The target is an acylphosphatase from Bacteroidota, a small enzyme that hydrolyses acyl phosphates. The site is a mostly helical surface, with hydrophobic side chains bordered by glutamines and loops.

Target sequence: MVYAIKLHIEGKVQGVNYRYSAMQQAISLQLCGWVKNNADGTVSAHVEGPKEIVELFITWCKQGPSDAQVLHVEIENAEPENFSEFKIIR

Starting minibinder, 92 residues: QKKKYSAYHELSEEELMEMIANSLIDIEKLAKQMSEEDRKEVLKQFIEFLKEYGEKGFTPSTILRQLAIMKIFMQQKLKEARKKKEKKKENQ

Backbone model:
């Protein structure tokens, strides 16, 4: 069963390797989806996979890499799109 | 923003082994910050993983996934430990 969510991540999260670190975490956890920087300084992501593993990814997202300051992570249910990889996108 | 790793199923064995090595370095650094009790709990979790996958065999990808889970678990234990110390200071 594939569980899918979208994340909206606020804080000091651009210019601190957040997207690269998130991609590495997702690859290691064998999750699929994408992560991107938004024009307003926030980060968005779509992640899908086993529910228990997606929840671990959320836990990591609330911490982020060492240089990040994550102030808020908003989570929304999403429809699985059956991505075959995890990518940094535009 | 150049990346070699676009998807876990497309990674070479060499790329997976590099990620495993980096994960082990991170785990060592996290373990040095932990109490002996918490390190024993992490070790117990890793031993349970070894028993589960010992019959099936290990692949680089399954190892990498387990190391990622361990890092998150260790980070959570450190966060909890810091919060307990902060609460003690507030109560003094």
């Amino acid at each position: 069963m594939v569980y899918a969510i979208k994340l909206h991540i606020e804080g000091k999260v651009q210019g601190v390797n957040y997207r690269y670190s998130a991609m590495q975490q997702a690859i290691s956890l064998q999750l699929c989806g994408w992560v991107k920087n938004n024009a307003d300084g926030t980060v968005s992501a779509h992640v899908e996979g086993p529910k228990e593993i997606v929840e671990l990814f959320i836990t990591w997202c609330k911490q982020g890499p060492s240089d990040a300051q994550v102030l808020h992570v908003e989570i929304e249910n999403a429809e699985p799109e059956n991505f075959s990889e995890f990518k940094i996108i535009r | 923003q150049k990346k070699k790793y676009s998807a876990y199923h497309e990674l070479s064995e060499e790329e997976l082994m590099e990620m495993i090595a980096n994960s082990l370095i991170d785990i060592e650094k996290l373990a040095k910050q932990m109490s002996e009790e918490d390190r024993k709990e992490v070790l117990k979790q890793f031993i349970e993983f070894l028993k589960e996958y010992g019959e099936k065999g290990f692949t680089p990808s399954t190892i990498l996934r387990q190391l990622a889970i361990m890092k998150i678990f260790m980070q959570q234990k450190l966060k909890e430990a810091r919060k307990k110390k902060e609460k003690k200071k507030e109560n003094q």

All structures and binding effects here are computed, and would need experiments to confirm them. Each round mutates the template, the best binder so far. Residues belong to the binder unless marked as the target's.

## Round 1

Problem: Would Q1→V/Y8→A/A68→M hurt how this binder sticks to the target?

Solution: Yes, it is predicted to hurt. In the template, loop residue Y8 lies against target Q30, and A68 in helix 3 against target S28 and L29. The variant cannot be placed reliably. Losing the ring or crowding position 68 could be responsible.

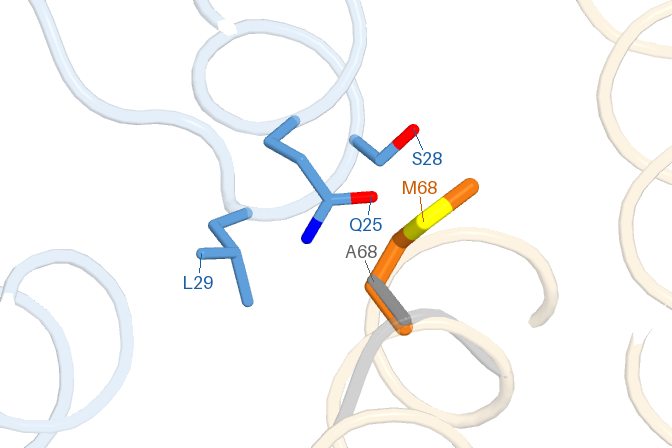
A68→M overlaid on the template's pose, with the old side chain gray, the new one orange, and target Q25, S28 and L29 blue. The close-ups each come from a single predicted structure, whose polar contacts are dashed; the text counts only contacts that most of the models share.

## Round 2

Problem: How does Y5→W/S61→K/I72→Y change affinity?

Solution: It probably lowers it greatly. No dependable binding mode remains. In helix 3, S61 had a backbone hydrogen bond to target Q30, and I72 nestled among target L29, L56, T59 and W60. Tyrosine may be too bulky there, though its effect is not isolated.

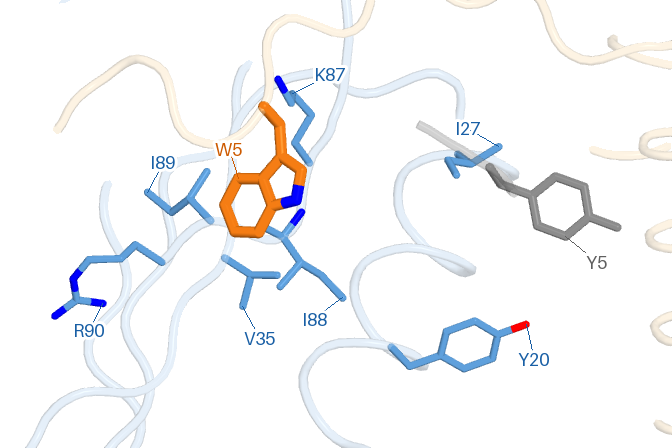
Y5→W overlaid on the template's pose, near target residues including Y20, I27 and V35.

## Round 3

Problem: If the Y8→F variant were made, would it lose grip?

Solution: No, its predicted grip stays about the same, and the template stands. Without the hydroxyl, the pose shifts and the ring leaves target Q30 to graze target I27.

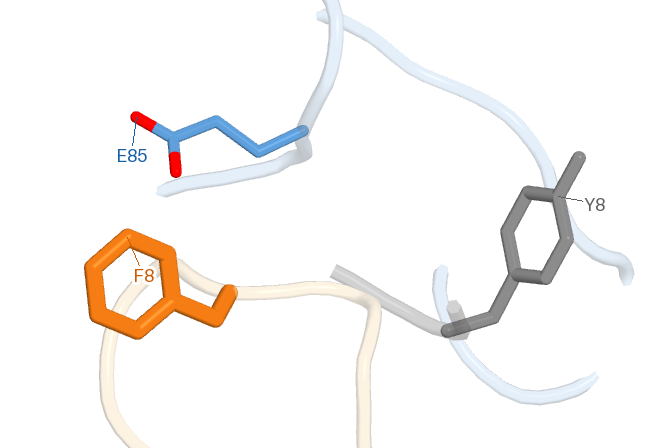
Y8→F near target E85, with the old binder overlaid on the new pose.

## Round 4

Problem: Is binding impaired by Q75→M?

Solution: Not at all; predicted binding is enhanced, and this becomes the template. Q75 in helix 3 only brushes target W60, whereas methionine settles against target W60 and Q63. A flexible, nonpolar chain plausibly covers the tryptophan ring better than an amide.

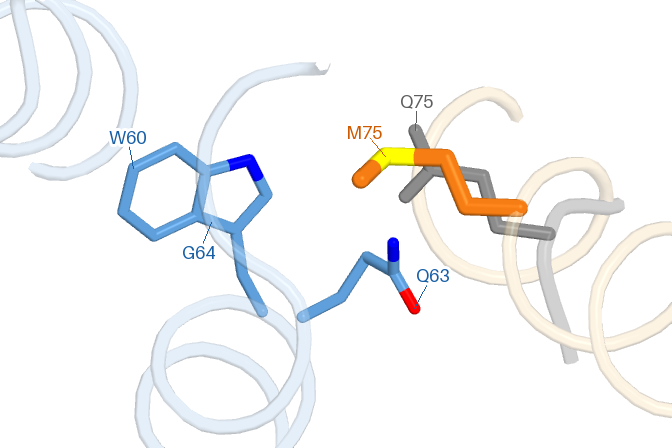
Q75→M beside target W60, Q63 and G64.

## Round 5

Problem: Would S61→R/R65→L/A68→I strengthen the binder's grip?

Solution: No, the modelled grip weakens sharply. The binder's placement becomes uncertain. Leucine may lack the reach of R65 across target Q30 and I53, while branched isoleucine may not fit where A68 meets target S28 and L29.

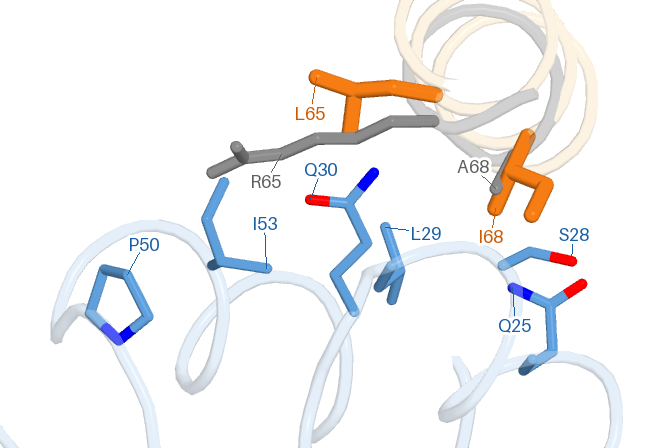
R65→L/A68→I overlaid on the template's pose, near target S28, L29, Q30 and I53.

## Round 6

Problem: Is K2→N likely to hurt the interaction?

Solution: No, it probably stays the same, and the mutation is dropped. Neither side chain at this loop position makes lasting contact with the target.

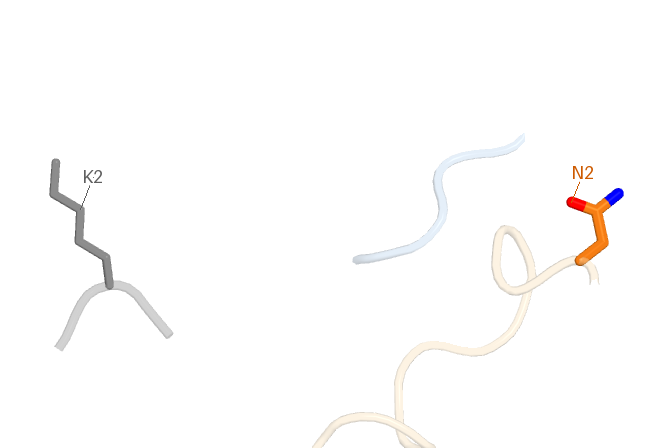
K2→N, with the old binder overlaid on the new pose and no target residue nearby.

## Round 7

Problem: Would A7→L/L11→A hurt how the binder sticks?

Solution: Yes, it is predicted to hurt. Loop residue A7 skims target S84 and E85, and L11 rests on target I27. The variant has no trustworthy pose, perhaps because it trims that hydrophobic contact or crowds the loop.

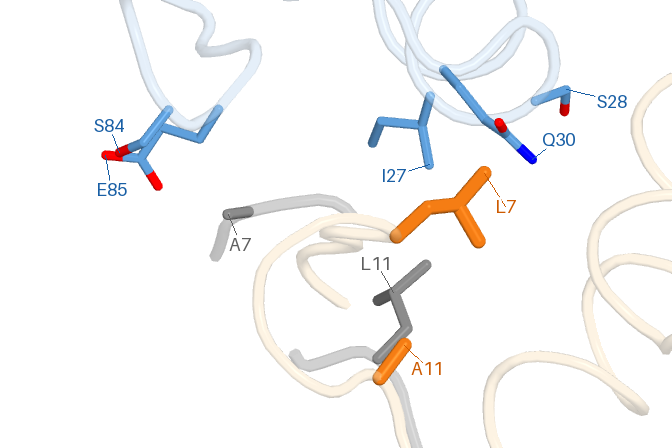
A7→L/L11→A overlaid on the template's pose, near target I27, S84 and E85.

## Round 8

Problem: How does A7→G change affinity?

Solution: It probably leaves it unchanged, so A7 stays. Glycine still skims target S84 and E85, and now also target C32, suggesting the methyl group contributes little.

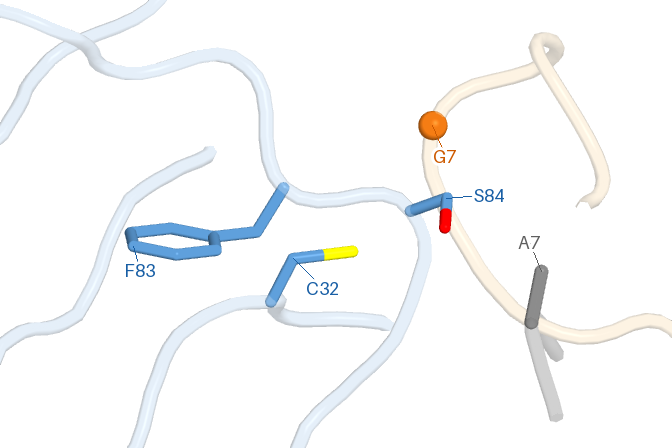
A7→G near target C32, F83 and S84, with the old binder overlaid on the new pose.

## Round 9

Problem: Would the A7→G/R65→M/K71→G variant lose grip?

Solution: Yes, its grip is expected to loosen greatly. It cannot be positioned with confidence. Since A7→G alone is tolerated, suspicion falls on helix 3: methionine alters the contact with target Q30 and I53, and glycine, replacing a lysine that grazes target Q25, may destabilize the helix.

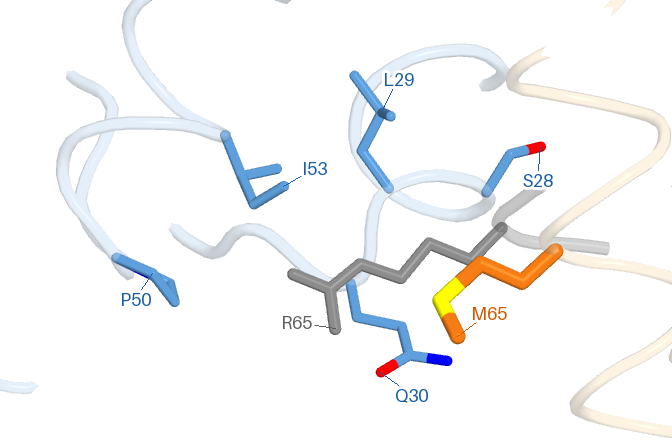
R65→M overlaid on the template's pose, near target L29, Q30 and I53.

## Round 10

Problem: Is binding impaired by K4→F/L64→N/I72→M?

Solution: Yes, predicted binding is severely impaired. No reliable complex emerges. K4 had no steady contact, so likelier causes are a polar asparagine where L64 lay against target S28, or a reshaped side chain at the hydrophobic patch under I72.

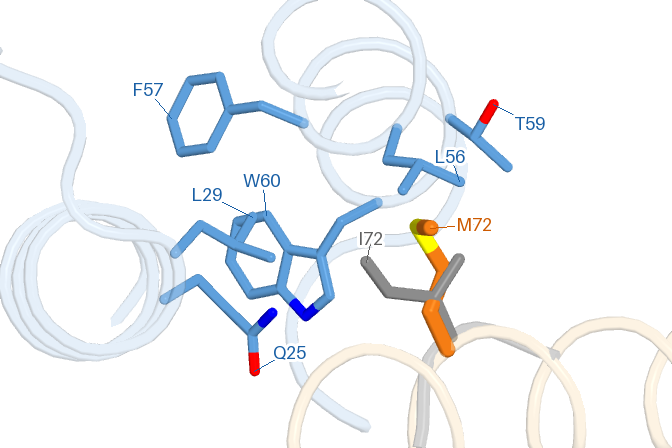
I72→M overlaid on the template's pose, near target L29, L56, T59 and W60.

## Round 11

Problem: Would S23→Q strengthen the binder's grip?

Solution: Yes, it strengthens predicted binding and joins the template. S23 in helix 1 makes no steady contact, but the longer glutamine hydrogen-bonds to target Q25 and S28. The pose shifts, and K71 and the A68 backbone also bond to target Q25. The added reach seems to complete a polar network.

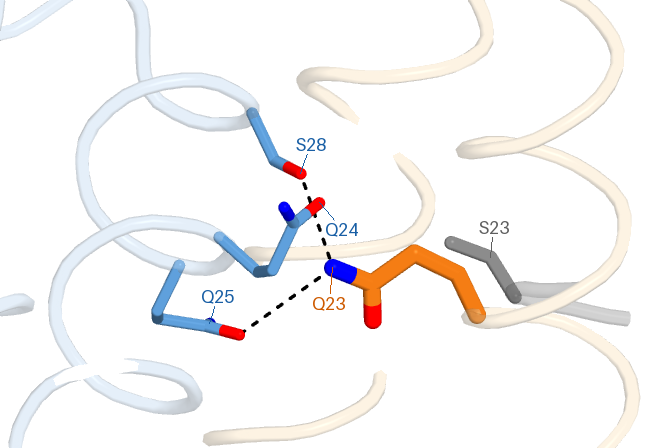
S23→Q beside target Q24, Q25 and S28.

## Round 12

Problem: Is L64→Q/I72→R likely to hurt the interaction?

Solution: Yes, it is predicted to hurt badly. The variant finds no convincing pose. Arginine would bring a charge against target L56, T59 and W60, where burial is probably costly, while glutamine replaces the leucine covering target S28.

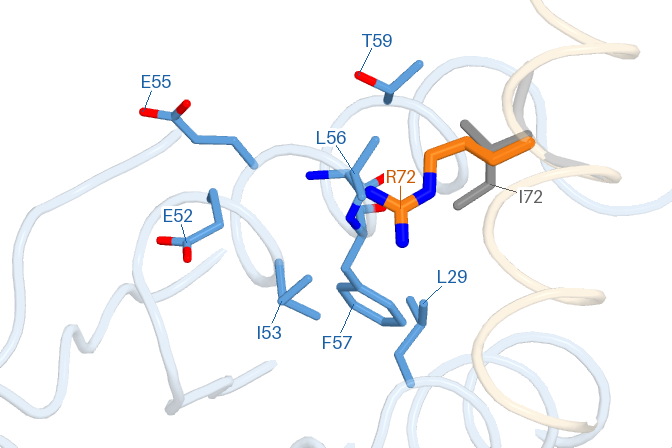
I72→R overlaid on the template's pose, near target L29, L56 and T59.

## Round 13

Problem: Would M19→T hurt how the binder sticks?

Solution: Yes, it is predicted to hurt. M19 in helix 1 lies across target Q24 and I27. Threonine, in a shifted pose, merely brushes target Q24 and S28, and is probably too short and polar to cover this surface.

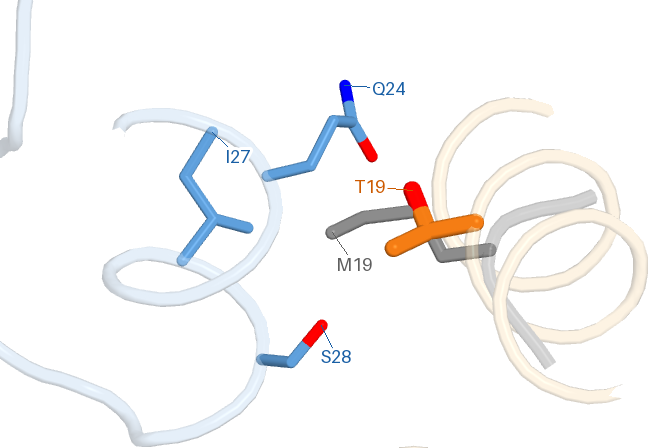
M19→T beside target Q24, I27 and S28.

## Round 14

Problem: How does I20→M change affinity?

Solution: It probably leaves it unchanged, and the template stands. Neither residue at this helix 1 position engages the target. I72 regains contact with target L29, without evident benefit.

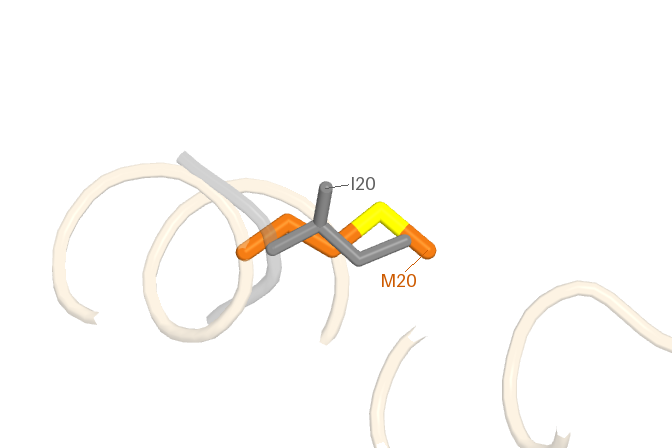
I20→M, with no target residue close enough to draw.

## Round 15

Problem: Would the D26→E/P60→L/S61→M variant lose grip?

Solution: No, its computed grip is about the same, and it is not kept. Positions 26 and 60 stay off the target, and M61 swaps a backbone hydrogen bond for packing on target Q30. I72 gains target L29 while L11 loses target I27, so the changes may cancel.

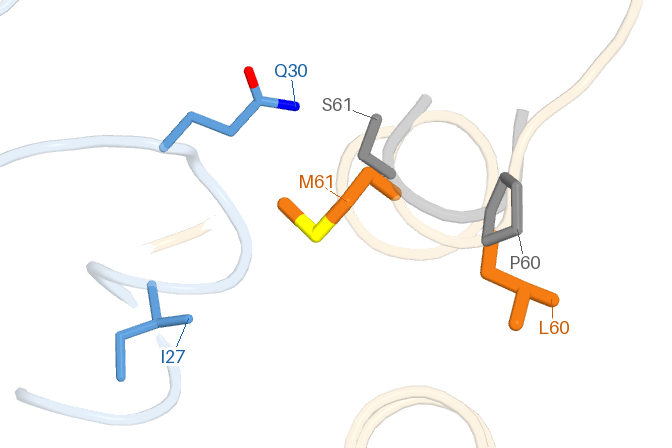
P60→L/S61→M with target I27 and Q30.

## Round 16

Problem: Is binding impaired by M19→L/Q76→S?

Solution: Not at all; modelled binding improves, and both mutations enter the template. Locally, contact shrinks: L19 keeps target Q24 but loses target I27, and S76 only grazes target T59, which Q76 lay against. However, Y5 now rests on target M23 and I27 and hydrogen-bonds to target Q24. That may explain the gain, though neither mutation can be credited alone.

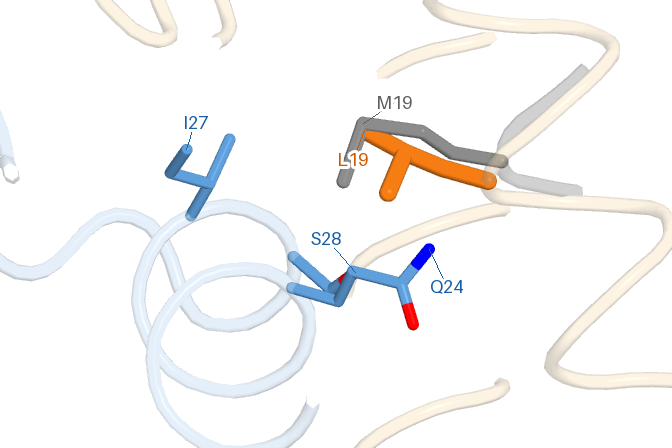
M19→L beside target Q24, I27 and S28.

## Round 17

Problem: Would K2→N/E10→H strengthen the binder's grip?

Solution: No, it weakens the predicted grip. Position 2 loses a light touch on target Y20, and position 10 stays out of contact. As the pose shifts, Y5 loses its bond to target Q24 and its contact with target I27, and Y8 leaves target Q30. The loop appears to be disturbed indirectly.

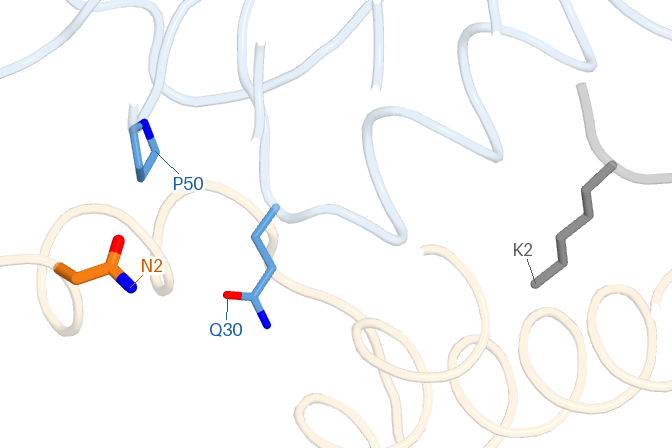
K2→N near target Q30 and P50, with the old binder overlaid on the new pose.

## Round 18

Problem: Is K3→A/L19→M/S61→M likely to hurt the interaction?

Solution: Yes, it is expected to hurt. M19 and Y8 pick up target I27, and M61 sits more fully on target Q30. Yet position 3 stops brushing target Y20 and M23, Y5 loses its bond to target Q24, A7 leaves target E85, and L11 leaves target I27. These loop losses seem to outweigh the gains.

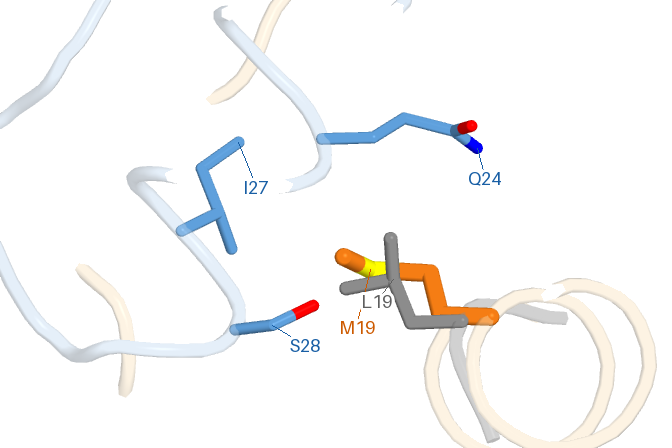
L19→M beside target Q24, I27 and S28.

## Round 19

Problem: Would I20→M/A21→L/L78→A hurt how the binder sticks?

Solution: No, it is predicted to help, and all three mutations are kept. None of these helical positions steadily touches the target before or after, so contacts do not explain the gain.

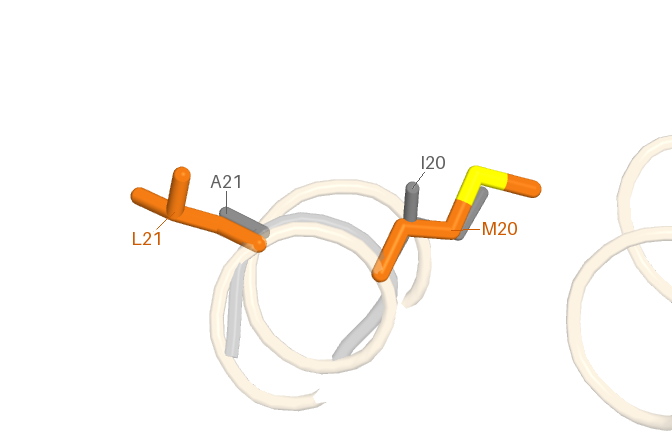
I20→M/A21→L, with no target residue close enough to draw.

## What the target wants

The round 19 design is the best overall, with a confidently modelled interface and far better predicted binding than the start. It carries M19→L/I20→M/A21→L/S23→Q/Q75→M/Q76→S/L78→A.

Final sequence: QKKKYSAYHELSEEELMELMLNQLIDIEKLAKQMSEEDRKEVLKQFIEFLKEYGEKGFTPSTILRQLAIMKIFMMSKAKEARKKKEKKKENQ

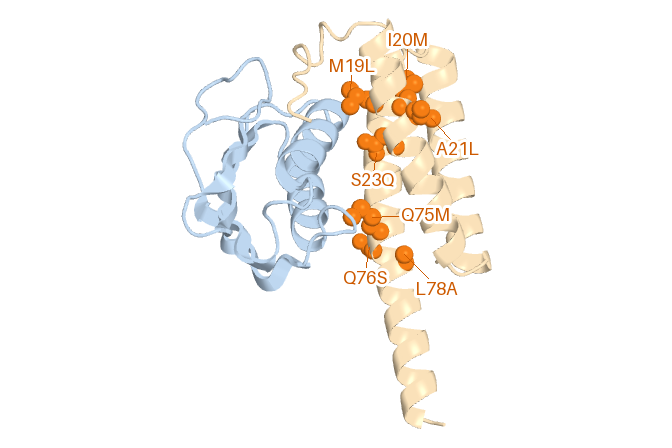
The final complex, with the target pale blue, the binder pale orange and the mutated side chains as orange spheres.

The predictions favor a nonpolar face on helix 3: L64 and small A68 at target S28, I69 on target L56, I72 among target L29, L56, T59 and W60, and M75 on target W60 and Q63. Alongside, long R65 spans target L29, Q30 and I53.

They also favor hydrogen bonds to target Q25 from Q23, K71 and the A68 backbone, and a sizeable hydrophobic residue at position 19, against target Q24. The N-terminal loop completes the interface, with Y5 bonding to target Y20 and Q24, Y8 on target Q30 and C32, and L11 on target I27.

They disfavor threonine at position 19 and changes that dislodge the loop. Variants that enlarge A68, make L64 polar, or replace R65 or I72 all fare worse too, though each carries several mutations, so the individual costs remain uncertain.